Interviewer: The target is a glycosyltransferase from Enterobacterales, possibly just one domain: MRIVYFVNAAWYFELHWLDRSEAAISKGYEVHLVSNFADSAIQNGLEQKGIKCWNIELNRFSKNLFKNILIFTAFRKICKKINPDLIHLITIKPILFGGLYARLAGIPFVVSFVGLGRLFVSKRGWPNKLIFNSVLSIYNFLLSAKSPAQVIFEHNADCAELSKHIKFDKKNIHIIEGAGVDRFRFSYQPEPFNNNFSVLFASRLLWSKGLGEVVEAIDKLKKNEVNTILYVAGILDEKDPDRIELAQIQEWERQGKIVWLGRRNDIQDLIRNSHIVILPTKYSEGVPRIIIEACAMGRSCIVGNVPGCKAIIKDNFNGCVLKTHNASEIAEKIEYLRDNIEIRKKFGLRSAEIVKERFSKEIVIEKTLYVYNKMLNTTKR

The starting minibinder is: MLLFYFIAQFLAMKKNFKNGKDEELEKEFEKIERKFKKEVKKTGDEEIEEASEELMELIYEYVKEEL

Backbone model:
């Protein structure tokens, strides 16, 4: 049984799809990857794991729309050499061009949306309306109820948005919420035994992630004789206009408002040494990895009121979902979790169970292999 | 995105073939195909021309088949 993965970038496959593809190998699939291999080290590493790699230079087809047809013929040529039993298409260009081939050639295929692309986030003008309608017509050909193709979304929001335009057969829709978490690396741990209440913020350091409001909240709590320490870890993104400057981080540290940990590779240890994890983000495209990891380790989380956070945190069930995101509300929620130990522990236990059921690598792999079996059984060889 | 427009037009014709208007639909298919080939020739790229012929063969088989 031969499966072909088609994805824009090999690094994306390695980061998000390697574990699932290795599970397919262990189930007897011969695994092929079609992608853009800018880095021979990634290709060599994947081939050492038993994945057969095929290069398409997707970057050269960027703005010339008729040159994009070469993606179709390049993919067709590779597929004729492989003779796949199943094709899995990930990201927009592979879905459009690889899906066209798979659908027209009668080859079983699965698609994964990891975002709907610029056309769904841009305000539409007349030229964009024609492009939008054309892409929707192609998606309808590939994925409507008349097609047996199985469709994977990472969360309900993308499914709901695309469903406004495409009449899916609900039996063909699957929600698989990311690549999953390694429960052995992020295993349940008791909370630390120390005199201070430890709060962890770990993210890219962008103002929209809400760190400023957390710092203000901690400052309010210290004035009330609450011994609460805010630990901050993350990556300074020098190119993002929403970035928090290093000078600001250093000033907060000088003022005693935070403990700055810098960039870390040991996030599991940081979570282990924390009582709660906080991410009052104002937007997210997916479920934040830090929240999944914290939940896996049994930590109670305070999160922003965004779909990605609410996919895993249900307010007053396994954590706290902010409403206003201001410093007073954040301080209130930190104080609530600090002072209500049994509630905090219960939230942590429920969070760990949610991860075991929905967000573990084991469950993500099981769901993915189920989709492959369903697609293959629907079409019958 | 002109490519996707032509692809969408060709794929929409399958519904009309099923309704038994073959002569009119053959004319409409040929009309759209001429416009598509004209745009392909403007590229001046033999590789794009060959790729478009491959795609058109697959689309034509799809449209003509009782699917």
């Amino acid at each position: 049984m031969r499966i072909v993965y088609f994805v824009n970038a090999a690094w994306y496959f390695e980061l998000h799809w390697l574990d699932r593809s290795e599970a397919a190998i262990s189930k007897g699939y011969e695994v092929h990857l079609v992608s853009n291999f800018a880095d021979s080290a990634i290709q060599n590493g994947l081939e050492q794991k038993g994945i057969k790699c095929w290069n398409i230079e997707l970057n050269r087809f960027s703005k010339n729309l008729f040159k994009n047809i070469l993606i179709f013929t390049a993919f067709r040529k590779i597929c004729k050499k492989i003779n796949p039993d199943l094709i899995h298409l990930i990201t927009i260009k592979p879905i459009l061009f690889g899906g066209l081939y798979a659908r027209l050639a009668g080859i079983p295929f699965v698609v994964s949306f990891v975002g709907l692309g610029r056309l769904f986030v841009s305000k539409r003008g007349w030229p964009n309306k024609l492009i939008f309608n054309s892409v929707l017509s192609i998606y309808n050909f590939l994925l409507s109820a008349k097609s047996p193709a199985q469709v994977i979304f990472e969360h309900n929001a993308d499914c709901a948005e695309l469903s406004k335009h495409i009449k899916f057969d609900k039996k063909n829709i699957h929600i698989i919420e990311g690549a999953g978490v390694d429960r052995f690396r992020f295993s349940y741990q008791p909370e630390p035994f120390n005199n201070n209440f430890s709060v962890l913020f770990a993210s890219r350091l962008l103002w929209s992630k809400g760190l400023g409001e957390v710092v203000e909240a901690i400052d309010k709590l210290k004035k009330n004789e609450v011994n609460t320490i805010l630990y901050v870890a993350g990556i300074l993104d020098e190119k993002d206009p929403d970035r928090i400057e290093l000078a600001q981080i250093q000033e907060w540290e000088r003022q005693g408002k935070i403990v700055w940990l810098g960039r870390r590779n040991d996030i599991q240890d940081l979570i282990r040494n924390s009582h709660i994890v906080i991410l009052p983000t104002k937007y997210s495209e997916g479920v934040p990895r830090i929240i999944i990891e914290a939940c896996a380790m049994g930590r109670s989380c305070i999160v922003g009121n965004v779909p990605g956070c609410k996919a895993i945190i249900k307010d007053n069930f396994n954590g706290c979902v902010l409403k206003t995101h201001n410093a007073s509300e954040i301080a209130e929620k930190i104080e609530y979790l600090r002072d209500n130990i049994e509630i905090r522990k219960k939230f942590g236990l429920r969070s760990a169970e949610i991860v075991k059921e929905r967000f573990s690598k084991e469950i993500v792999i099981e769901k993915t292999l189920y989709v492959y079996n369903k697609m293959l059984n629907t079409t019958k060889r | 995105m002109l490519l996707f427009y032509f692809i969408a037009q060709f794929l929409a014709m399958k519904k009309n073939f099923k309704n038994g208007k073959d002569e009119e639909l053959e004319k409409e298919f040929e009309k759209i195909e001429r416009k598509f080939k004209k745009e392909v020739k403007k590229t001046g790229d033999e590789e794009i021309e060959e790729a478009s012929e491959e795609l058109m063969e697959l689309i034509y088989e799809y449209v003509k088949e009782e699917l």

Where does it sit?

Designer: Its three helices cover a largely hydrophobic target patch, including F66, I69, F72, F97, L104, I138 and F141. All structures and binding effects here are computed, not measured.

Interviewer: Does the binder bind better with K14L/I48V/A51S?

Designer: Yes, better, by prediction. In helix 1, L14 reaches target F141, where lysine made no steady contact. In helix 3, V48 keeps isoleucine's packing on target F66, K67 and L70, while S51 packs on I69 and hydrogen-bonds to T73, which alanine only rested against. Credit cannot be divided, and all three carry forward.

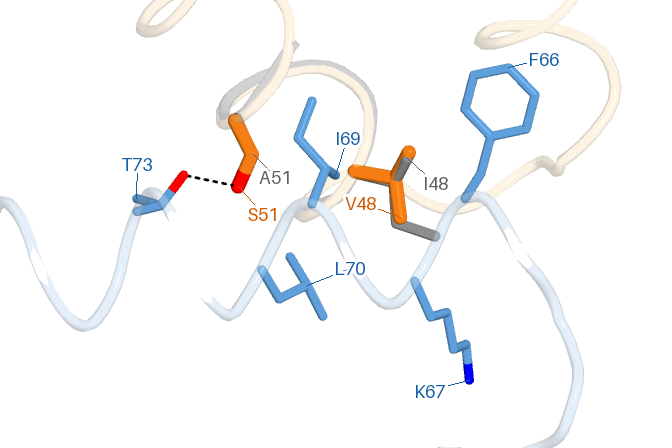
I48V and A51S beside target F66, K67, I69, L70 and T73, with old side chains gray, new ones orange and target residues blue. Dashes in these pictures mark polar contacts in a single prediction; the text goes by what most predictions agree on, which may be fewer bonds.

Interviewer: How do you rate F6N/L11V/L14F?

Designer: Very harmful, most likely: no reliable binding pose emerges. These helix 1 positions covered target F66, L100, I138 and F141. Polar asparagine and shorter valine may weaken that cover, but no edit is isolated.

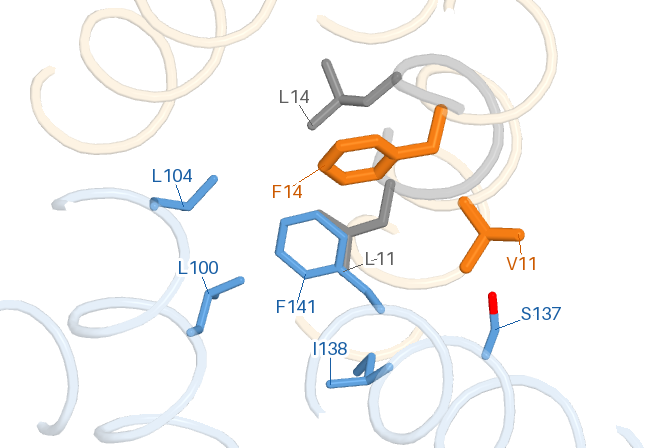
L11V and L14F overlaid on the earlier pose, near target L100, I138 and F141.

Interviewer: Would F36L/E47F/E57W bind better or worse than the best design so far?

Designer: Far worse, the prediction says, with no trustworthy pose. Binder F36, in helix 2, packed on target F66, whereas E47 only grazed L70 and E57 had no steady partner. Either the lost ring or the added bulk could be responsible.

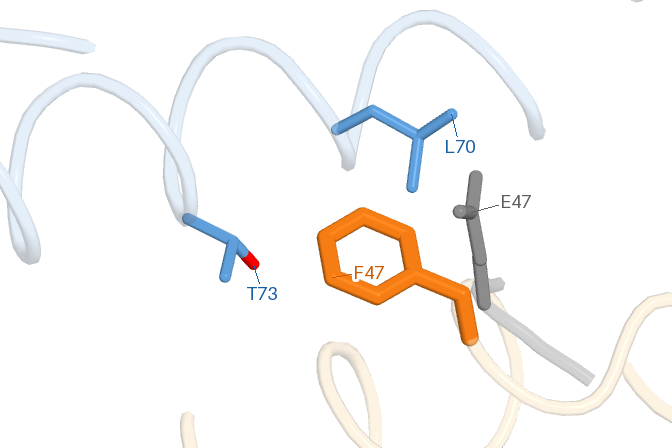
E47F overlaid on the earlier pose, near target L70 and T73.

Interviewer: Tighter or looser after L11I/T43K?

Designer: Much looser, as predicted, and the placement becomes uncertain. Binder L11 fitted against target L100, I138 and F141, and T43 against F66. Isoleucine branches nearer the backbone and lysine brings charge beside a ring, so either might fit poorly.

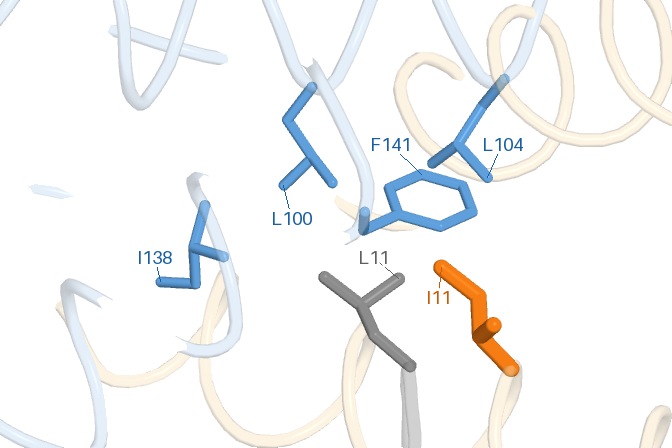
L11I overlaid on the earlier pose, near target L100, I138 and F141.

Interviewer: Does D45A/L58E/Y62L improve binding?

Designer: No, it is predicted to be far worse, without a dependable pose. Binder loop residue D45 formed a salt bridge with target K67, which alanine cannot. In helix 3, L58 packed on target F72, Y101 and L104, an unpromising place for glutamate, and Y62 covered L104 and F141. Any of these edits could matter.

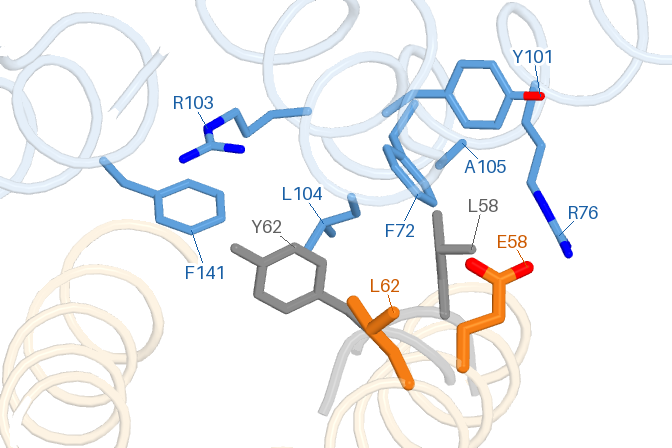
L58E and Y62L overlaid on the earlier pose, near target F72, Y101, L104 and F141.

Interviewer: What is your rating of Y62F?

Designer: Harmful, most likely. Phenylalanine still packs on target L104 and F141, so the contacts don't explain it. The missing hydroxyl may suit this partly polar surrounding.

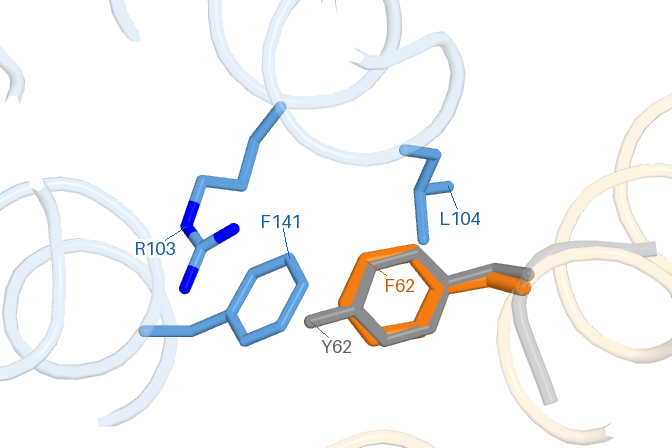
Y62F beside target R103, L104 and F141.

Interviewer: Would E65R bind better or worse?

Designer: Better than the best design so far, by prediction, and it is kept. Glutamate, near the end of helix 3, had no steady contact. Arginine hydrogen-bonds to the backbone of target L104, plausibly because it is a long donor that can reach a carbonyl. Binder L58 also gains target A105, while V48 loses L70.

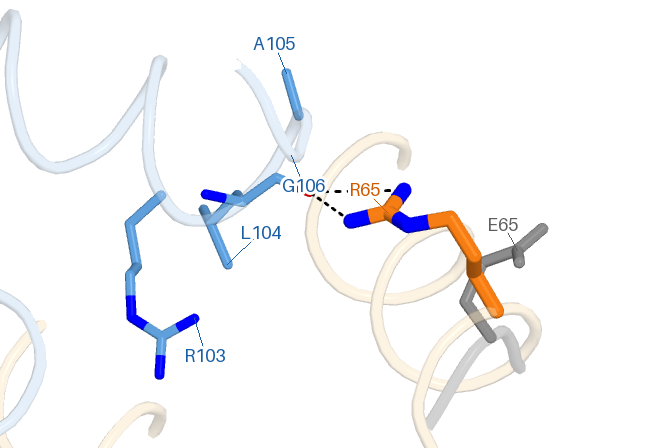
E65R beside target R103, L104, A105 and G106.

Interviewer: Tighter or looser with S51A?

Designer: Neither, really, in the prediction, so serine stays. Alanine gives up the hydrogen bond to target T73 but packs on both I69 and T73. That bond appears dispensable when a small side chain fills the space.

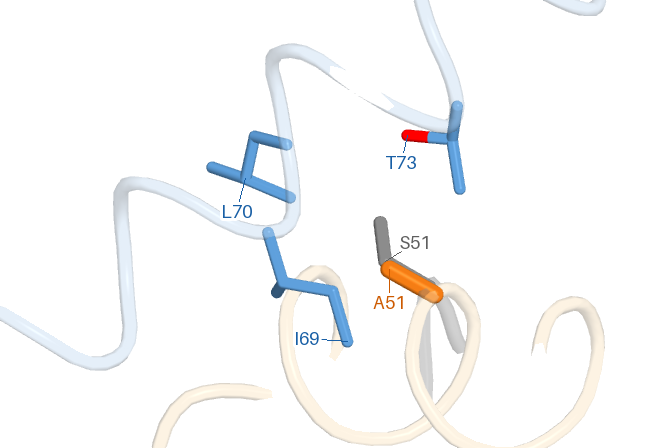
S51A beside target I69, L70 and T73.

Interviewer: Does the binder do better with V48I?

Designer: No, predicted binding is about the same, and valine stays. Isoleucine keeps target F66 and K67 and adds L70, while the salt bridge from binder D45 to K67 disappears. Either branched hydrophobic residue seems adequate.

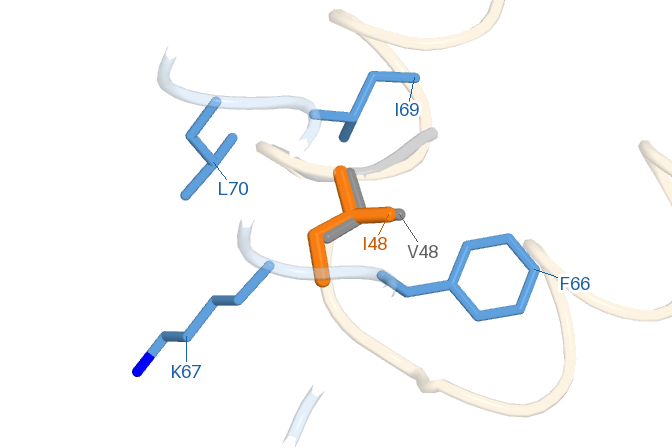
V48I beside target F66, K67 and L70.

Interviewer: How would you rate V48S?

Designer: Very harmful, most likely. Where valine packed on target F66 and K67, serine only brushes them and their neighbours, and binder D45 loses its salt bridge. Isoleucine lost that bridge harmlessly, so missing hydrophobic bulk is the likelier cause.

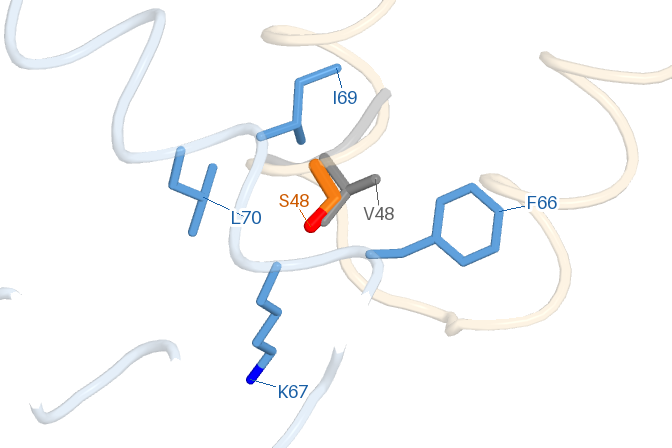
V48S beside target F66, K67, I69 and L70.

Interviewer: Would Y62K bind better or worse?

Designer: Far worse, as modelled. Lysine keeps target L104 but loses F141 and puts positive charge near R103. Since phenylalanine also fell short, both tyrosine's ring and its hydroxyl seem useful.

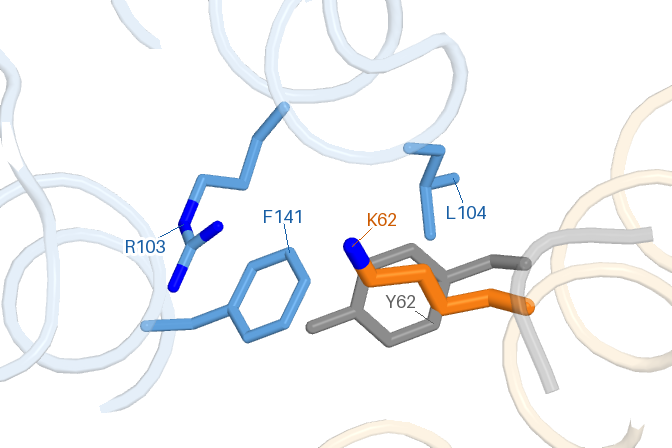
Y62K beside target R103, L104 and F141.

Interviewer: Tighter or looser after L3Y?

Designer: Much looser is the prediction. Leucine, early in helix 1, nestled among target F66, N68, I69 and F97, and tyrosine retains only I69. Binder F36, E39 and V40 also lose F66, suggesting that the larger ring pushes helix 2 away from it.

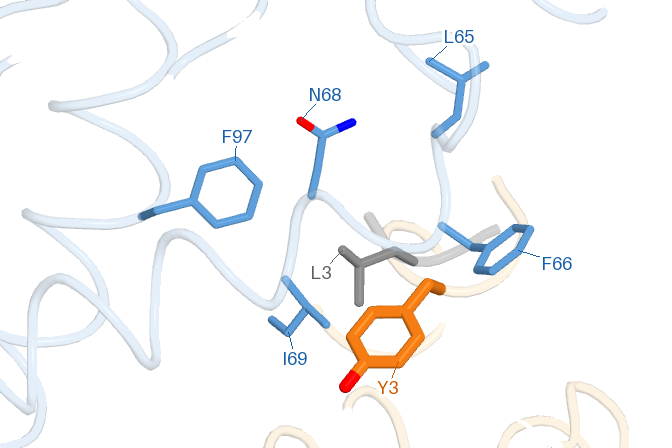
L3Y beside target F66, N68, I69 and F97.

Interviewer: Does L14I/K18R make it bind better?

Designer: Yes, better, by prediction, and both carry forward. The contacts offer little explanation. I14 gives up leucine's packing on target F141, and R18 lies near the like charges of R103 and K146, where lysine had no steady contact. Binder V48 regains target L70, but L58 loses A105.

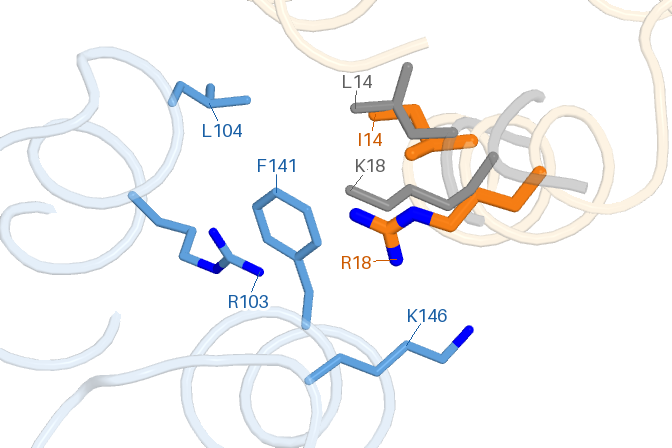
L14I and K18R near target R103, F141 and K146.

Interviewer: How do you rate F4I/D45P?

Designer: Very harmful, most likely, with no convincing pose. Binder F4 lay against target L96, F97 and I138, a space isoleucine may underfill. Proline cannot pair with target K67 and may distort the binder's loop. Their effects cannot be separated.

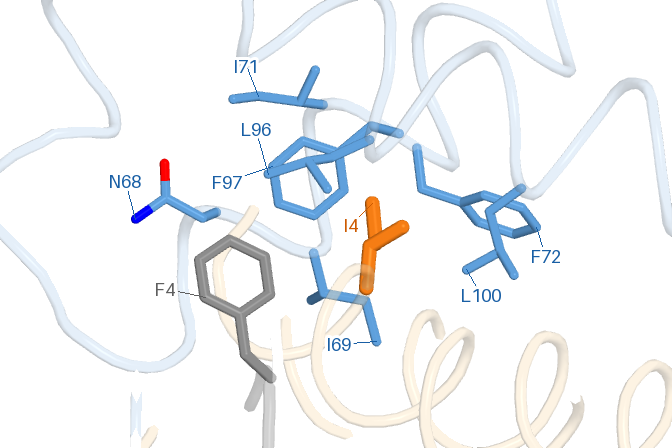
F4I overlaid on the earlier pose, near target L96, F97 and L100.

Interviewer: Which candidate comes out best?

Designer: The one carrying K14I/K18R/I48V/A51S/E65R relative to the start. It is predicted to bind far better than the starting design, with a confidently modelled interface: MLLFYFIAQFLAMIKNFRNGKDEELEKEFEKIERKFKKEVKKTGDEEVEESSEELMELIYEYVKREL

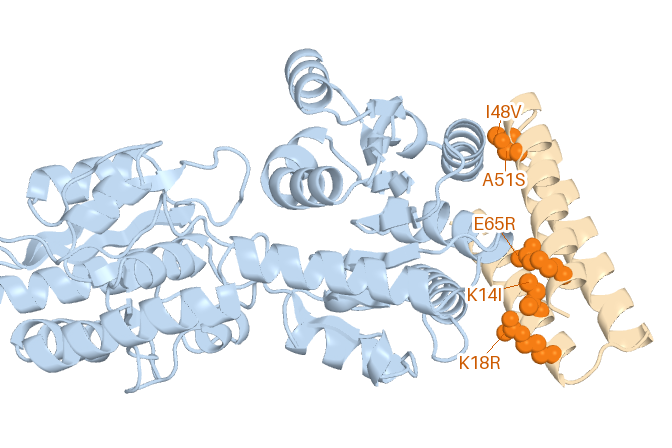
The final complex, with the target pale blue, the binder pale orange and side chains that differ from the start as orange spheres.

Interviewer: What does this target want from a binder?

Designer: The predictions favor closely fitted hydrophobic cover. Single edits support binder L3 among target F66, I69 and F97, valine or isoleucine at 48 against F66 and K67, and Y62 over L104 and F141. Position 51 accepts serine or alanine, and R65 adds a hydrogen bond to the target backbone.

Binder F4, F6, L11, F36, T43 and L58 also line the interface and look worth keeping, though they change only in combinations. Likewise, I14 and R18 are favored only as a pair.

The predictions argue against a bulky ring at 3, a small polar residue at 48, and replacing tyrosine at 62, especially with lysine.